Mutations in a minibinder against a Pseudovibrio thioesterase

The target was a thioesterase from Pseudovibrio.

Target sequence: MFSKSVVSLRVLPSDIDMNIHLTNSRYLAMMDFGRVDHMSRTKLGKAIFRNKWTPLANHATVRFRRELPFMEPFKLESEIVYWTEEAAVMEQRFIFTRGQKKGIVAATGLVRVSMYDRAQKAFVPTTTVLQETDTPVRELKLQPHIEAFLKEEKAIQAYERKSAGIAPVDSLEIPAAENDQSKADNRKHG

Starting binder sequence: SKDGILQMILERIMELAYAEESDKAGFKQLKDLIKKLMKENPDDEWYYNELKQYYDFASRLDDIKS

Co-folded model of the target and the binder:
């Protein structure tokens, strides 16, 4: 489950806008493809299908650093960089593969992915996903930008509840500890 | 266009991937189409390699959903 997925791609005529480079909306579509490719190369794909799970990507960010021009070859890397019992955080990188820019990161994204069990109508804890994929528990470092990303999601949910007049839902769907992967290590914070 | 065909193939793969039920006939039809296009375009290295990548991707998904 924690292995890196790599997909080789090129900016196609259908992927560009009036500026003759990869349009911002196409980054999200390619990232979706990259995540499906990741699951297809790991035991996660069979676990998802067998158990009637639905992966939910409920929060995505993309940071653009350099344009990918028309017909530019690149690779899309996808890997899990952090997880909590509610979700995994995937990092996805668009990387130049040719010329003087080879190895330069054109764009990066973070995506929060949870698993919903359609049969049980409940979210699947990440440790259950690890068990169903025969994946040993791996502690991942909570980098500051990943922590900020997860905190932003929580803040937006709280803001939206207050704006709608809905009572707070403290921990029923999101455990209090965002770094539950550290339970065995008794970590204070991530 | 070749790029338009590649985009349509990827969109169909993703549709088959997200379907709740396995569509064995859909996977077979798609894989047969990709193979035909590879056979018809042996000298277009970029197009052939992209088609092969999508064939392999479709095959993995077909196996997962079988």
């Amino acid at each position: 489950m924690f292995s890196k997925s790599v997909v080789s791609l090129r900016v196609l005529p259908s992927d560009i806008d009036m500026n003759i480079h990869l349009t911002n909306s196409r980054y999200l579509a390619m990232m979706d493809f990259g995540r499906v490719d990741h699951m297809s190369r790991t035991k996660l794909g069979k676990a998802i299908f067998r158990n009637k799970w639905t992966p939910l990507a409920n929060h995505a960010t993309v940071r653009f650093r350099r344009e990918l021009p028309f017909m530019e070859p690149f690779k899309l890397e996808s890997e899990i960089v952090y997880w909590t019992e509610e979700a995994a955080v995937m990092e996805q990188r668009f990387i130049f593969t040719r010329g003087q820019k080879k190895g330069i990161v054109a764009a990066t994204g973070l995506v929060r992915v949870s698993m919903y069990d359609r049969a049980q109508k409940a979210f699947v804890p990440t440790t259950t996903v690890l068990q169903e994929t025969d994946t040993p528990v791996r502690e991942l470092k909570l980098q500051p930008h990943i922590e900020a990303f997860l905190k932003e999601e929580k803040a937006i949910q709280a803001y939206e509840r207050k704006s709608a007049g809905i009572a707070p839902v403290d921990s029923l769907e999101i455990p209090a500890a965002e770094n539950d992967q550290s339970k065995a290590d008794n970590r204070k914070h991530g | 266009s070749k790029d338009g065909i590649l985009q349509m193939i990827l969109e169909r793969i993703m549709e088959l991937a997200y379907a709740e039920e396995s569509d064995k006939a859909g996977f077979k039809q798609l894989k047969d189409l990709i193979k035909k296009l590879m056979k018809e375009n042996p000298d277009d290295e970029w197009y052939y390699n992209e088609l092969k990548q999508y064939y392999d991707f479709a095959s993995r998904l077909d196996d997962i959903k079988s």

All structures and mutation effects described here were predicted by computation, and none was measured in an experiment.

Incorporating Q53M, in the binder's third helix, was predicted to leave affinity about where it was. The glutamine had made a hydrogen bond to the backbone of S8, on a strand of the target. Methionine could not keep that bond and instead rested against the neighboring target residue, V7. The new nonpolar contact may have roughly paid for the lost polar one. The starting design remained the parent sequence, the best design so far and the base for the next variant.

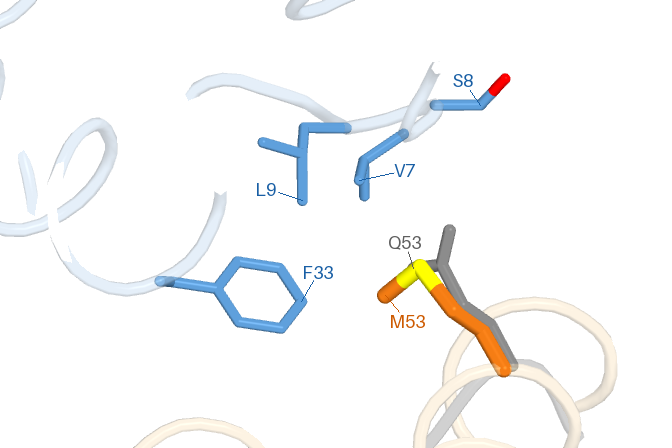
Q53M is shown near target V7, S8, L9 and F33, with the old side chain in gray, the new one in orange and the target's residues in blue. Only one of the repeated predictions is pictured each time, with dashes for its possible hydrogen bonds; a bond that most other predictions lack is treated as absent in the text.

E20D, in a loop of the binder, was likely a large setback. The glutamate had only grazed target F49 and R118, and the aspartate made no lasting contact with the target. Aspartate keeps the negative charge but is shorter by a methylene group, so reach toward R118 or the shape of the loop may have mattered. Such faint contacts did not account for the size of the loss. E20 was retained.

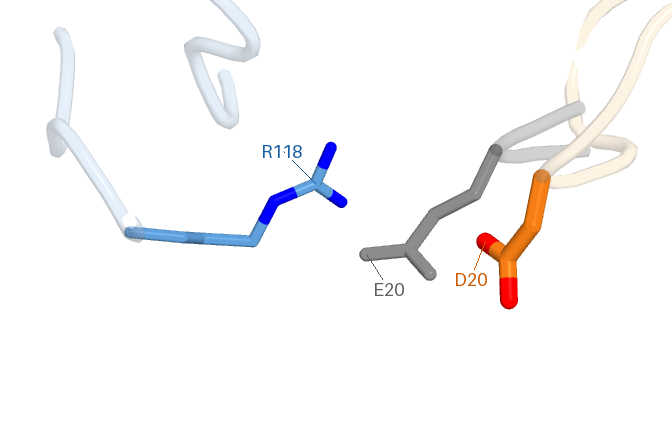
Binder mutation E20D is shown with target R118.

The binder bearing L10K, in the first helix, was predicted to hold the target better than the parent sequence. The leucine had packed against F33, on a target helix, and the lysine did the same. Lysine has enough hydrocarbon in its side chain to lie against an aromatic ring while leaving its charged tip in water, which could suit a partly exposed site. That was only an inference, since no new contact at this position explained the gain. The L10K variant became the parent sequence.

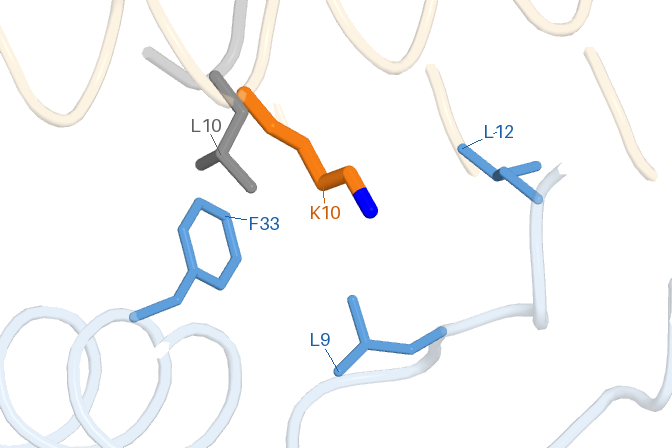
Binder mutation L10K is shown with target L9, L12 and F33.

The computed effect of Q7E on binding, judged against this new parent sequence, was neutral. In the binder's first helix, Q7 had leaned on target L12. The glutamate kept that contact, packed against and hydrogen bonded to target S14, and formed a salt bridge with target R26. It also brought its negative charge close to target D15. Repulsion from D15 and the cost of stripping water from a carboxylate may have offset the new interactions. The mutation was not carried forward.

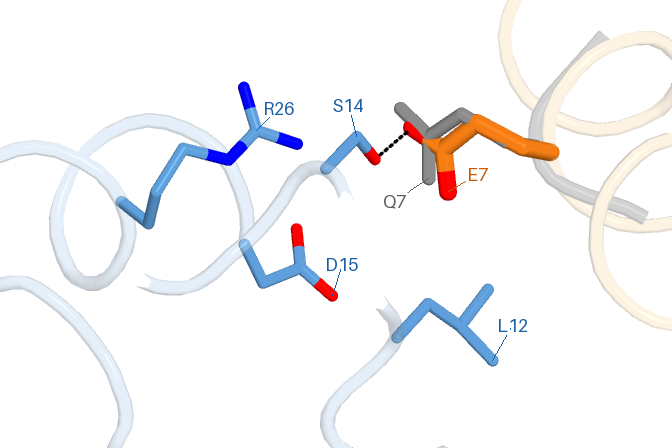
Binder mutation Q7E is shown with target L12, S14, D15 and R26.

Incorporating L61F was expected to reduce affinity sharply. The leucine, in the binder's third helix, had sat against target S40. With phenylalanine there, the complex could not be modelled with confidence, so the new side chain had no reliable contacts to examine. One plausible reading was that a rigid aromatic ring needed more room than the target helix allowed at this spot. The parent sequence kept L61.

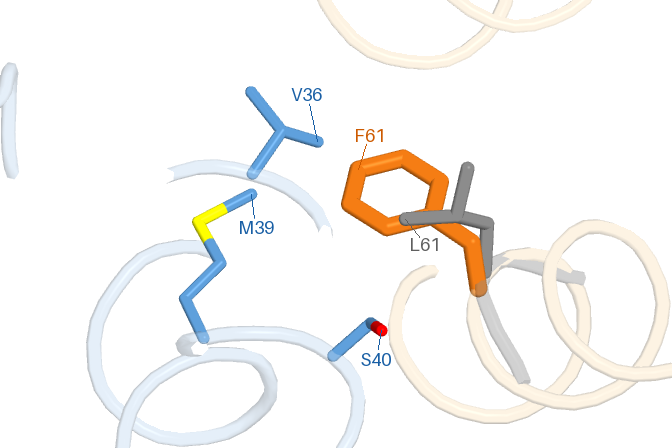
Binder mutation L61F is shown with target V36, M39 and S40, with the variant laid onto the earlier design's pose.

R60H, at the adjacent binder position, was likely a major setback. The arginine had formed a salt bridge with target D37, hydrogen bonded to target S40, and packed against both S40 and R41, despite sharing a positive charge with the latter. The histidine variant yielded no trustworthy binding arrangement. Histidine is shorter and mostly uncharged at neutral pH, so it probably could not replace either the arginine's reach or its pairing with D37. The variant was discarded.

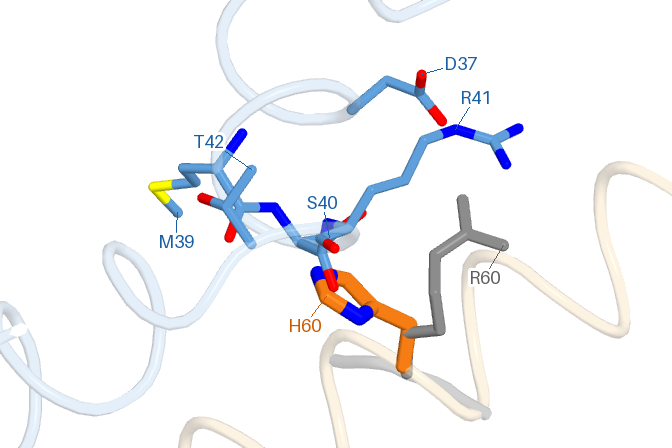
Binder mutation R60H is shown with target D37, M39, S40, R41 and T42, with the variant superimposed on the earlier design's pose.

The binder bearing M14Q was modelled as sticking to the target about as well as the parent sequence. From the binder's first helix, the methionine had packed across target D32, F33 and V36. The glutamine, of similar length, stayed against F33 and made a hydrogen bond to D32, but no longer packed on V36. This suggested a site on the border between polar and nonpolar surface, where a hydrogen bond could stand in for some packing. With no clear gain, M14 stayed.

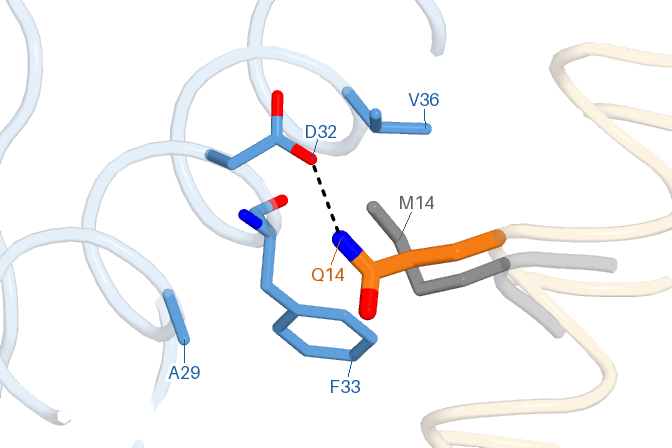
Binder mutation M14Q is shown with target A29, D32, F33 and V36.

The predicted effect of Q53T on binding was neutral. In the parent sequence, Q53 both packed against target S8 and hydrogen bonded to its backbone, whereas the shorter threonine only brushed target V7 and S8. Elsewhere, binder D3 moved off target L12 and onto S14, packing against it and hydrogen bonding to its side chain and backbone. That shift may have offered some compensation. Since methionine had also been tolerated at position 53, the bond to the S8 backbone appeared dispensable. The parent sequence was unchanged.

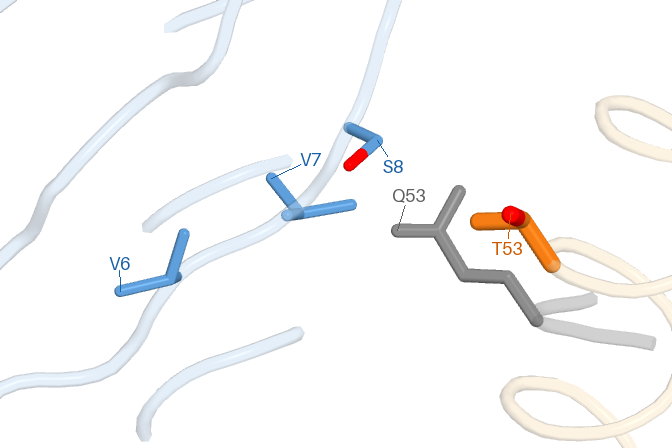
Binder mutation Q53T is shown with target V6, V7 and S8.

Incorporating D63M, near the end of the binder's third helix, was predicted to lower affinity by a wide margin. The aspartate had formed a salt bridge with target K46. The methionine found no stable contact on the target, and the neighboring binder residue I64 also lost its packing against K46. A long, nonpolar side chain may have unsettled this end of the interface beyond simply removing a charge, although this variant could not separate the two effects. D63 was kept.

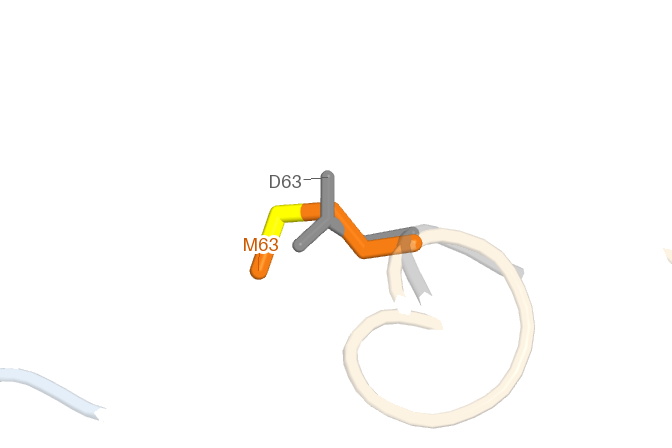
Binder mutation D63M is shown with the old binder laid onto the new pose and no target residue close enough to be drawn.

K10M was likely a severe setback relative to the lysine-bearing parent sequence. Methionine packed against target F33 just as lysine had, and the only contact lost was elsewhere, between binder Y18 and target V36. Leucine, lysine and methionine had now all reached F33, so that contact could not explain their differences. Both nonpolar residues fared worse than lysine, which suggested that its charge or polarity was useful here, though no partner for the charge was evident. K10 remained in place.

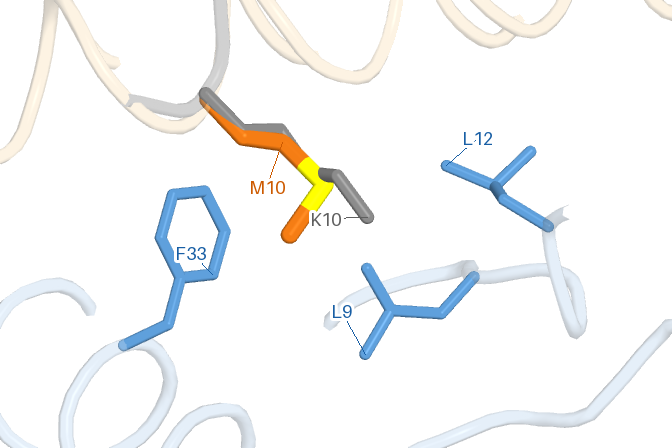
Binder mutation K10M is shown with target L9, L12 and F33.

The binder bearing D63S was expected to bind roughly as well as the parent sequence. The salt bridge to target K46 disappeared, and the serine made no persistent contact to replace it. That bridge was therefore apparently not essential, and its loss alone was unlikely to explain the drop with methionine. A small polar residue may have been easier to accommodate, and this time binder I64 did not lose its hold on K46. The variant offered no advantage and was set aside.

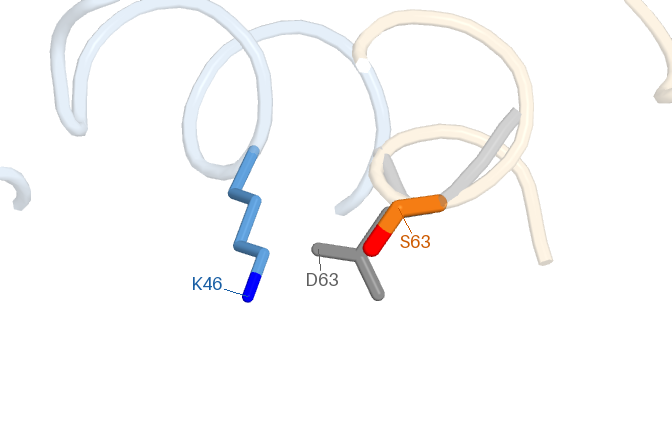
Binder mutation D63S is shown with target K46.

The computed effect of I13T on binding was a reduction. The isoleucine, in the binder's first helix, had made only glancing contact with target F33, and the threonine had no consistent contact with the target. Binder Q53 also stopped packing against target S8, while binder E20 gained a salt bridge to target R118 that did not rescue the variant. The larger, nonpolar isoleucine may have helped hold the binder's helices in position, a role that its slight contact with the target would not reveal. I13 was retained.

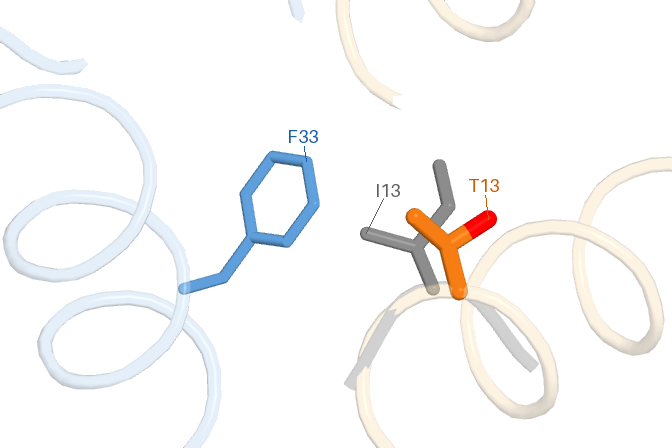
Binder mutation I13T is shown with target F33.

Incorporating R60K was predicted to weaken binding greatly. Lysine preserved the positive charge but lost the arginine's salt bridge to target D37, its hydrogen bond to S40 and its packing on S40 and R41. What remained was the unfavorable closeness to the like charge of target R41. Binder E20 gained packing and a salt bridge with target R118, but this did not make up the deficit. The site seemed to need arginine's long reach and flat guanidinium group, which can donate hydrogen bonds to several partners at once. The parent sequence kept R60.

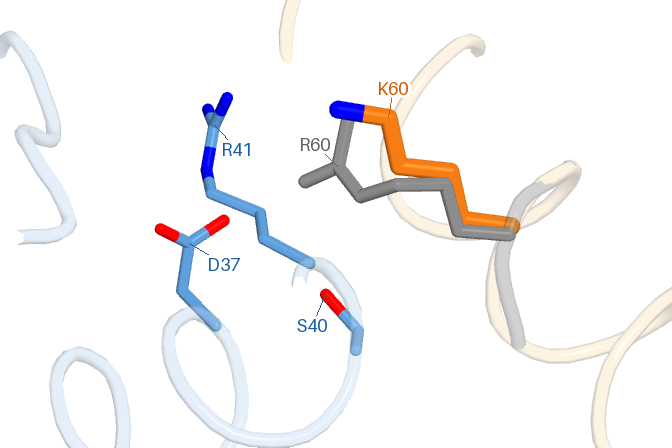
Binder mutation R60K is shown with target D37, S40 and R41.

R60W was likely a large setback too. In place of the arginine's network with target D37, S40 and R41, the model gave no dependable placement of the binder. Tryptophan offers a broad, flat surface and a hydrogen bond donor, but it is bulky and has no charge to pair with D37. Together with the histidine and lysine variants, this implied that neither an aromatic ring nor a positive charge was sufficient at position 60. The mutation was dropped.

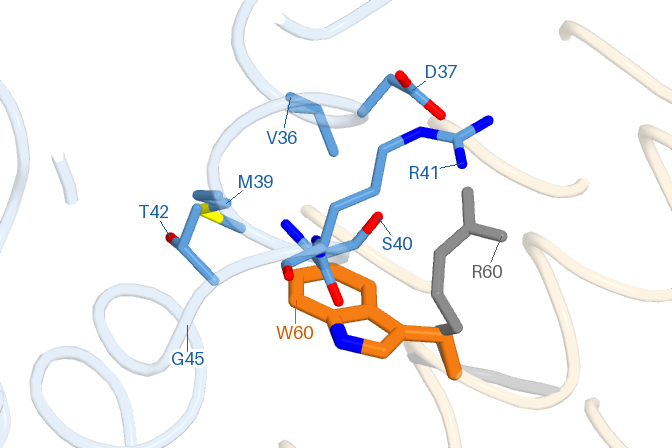
Binder mutation R60W is shown with target V36, D37, M39, S40, R41, T42 and G45, with the variant placed on the earlier design's pose.

The binder bearing Y18K was predicted to grip the target more tightly than the parent sequence. The tyrosine, in the binder's first helix, had hydrogen bonded to target D32 and packed against D32 and V36. The lysine gave up that packing and formed a salt bridge with D32, while nearby binder E20 came to rest against target R118. A flexible, positively charged side chain was probably a better partner for the acidic D32 than a neutral hydroxyl, and the E20 contact may have contributed. This variant, carrying both L10K and Y18K, became the parent sequence.

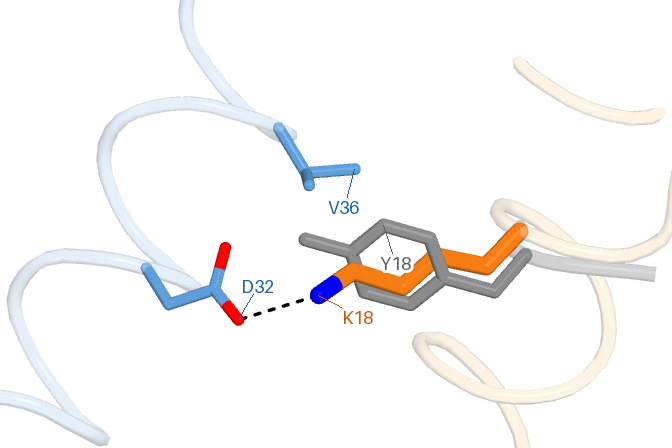
Binder mutation Y18K is shown with target D32 and V36.

The modelled effect of D63N on binding, judged against the updated parent sequence, was a reduction. Asparagine is nearly the same size as aspartate but uncharged, and the salt bridge with target K46 gave way to a marginal contact. Losing the charge may have played a part, but serine had lost the same bridge without a penalty, albeit in the earlier parent sequence. The contacts did not explain that difference. D63 stayed.

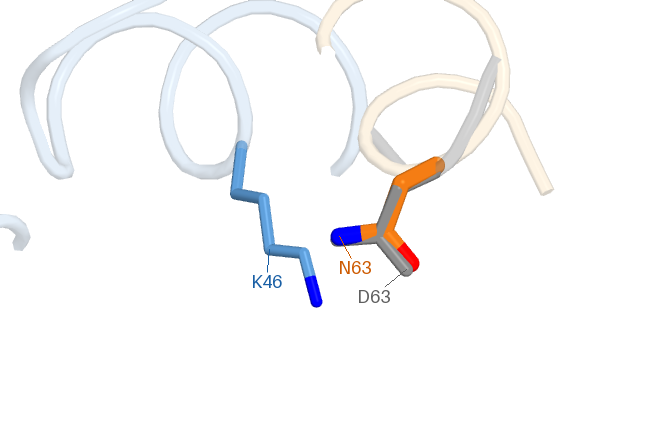
Binder mutation D63N is shown with target K46.

The best design overall was the starting binder with L10K and Y18K. It was predicted to bind far better than the start, and its interface was modelled with confidence.

Final binder sequence: SKDGILQMIKERIMELAKAEESDKAGFKQLKDLIKKLMKENPDDEWYYNELKQYYDFASRLDDIKS

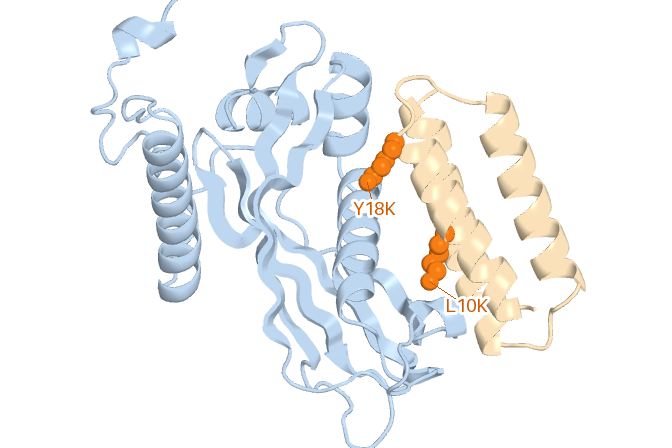
The whole final complex is shown with the target in pale blue, the binder in pale orange and the side chains changed by L10K and Y18K as orange spheres.

The predictions favored a binder that covered the target's helical surface from D32 to R41, with packing around F33 and V36 and positive charges facing D32 and D37. Binder K10, M14, Y54 and F57 lay against target F33, and M14 and F57 also covered V36. The preferred residues were arginine at binder position 60 for target D37 and S40, lysine at 18 for target D32, and lysine at 10 over leucine or methionine. Leucine suited position 61 and isoleucine position 13, while glutamate at 20 ended up paired with target R118. Position 63 did best with aspartate, facing target K46, or with serine. Binder D3, W46, Y54, F57, I64 and K65 also contacted the target but were never mutated, so their preferences remained unknown.

The models tolerated glutamate at binder position 7, glutamine at 14, and methionine or threonine at 53, without rewarding any of them. They argued most strongly against replacing R60, even with lysine, enlarging L61 to phenylalanine, shortening E20 to aspartate, or putting methionine at 10 or 63, and less strongly against threonine at 13 or asparagine at 63. Added charge was favored opposite target D32, but brought no predicted benefit where pairing with target R26 also meant approaching D15.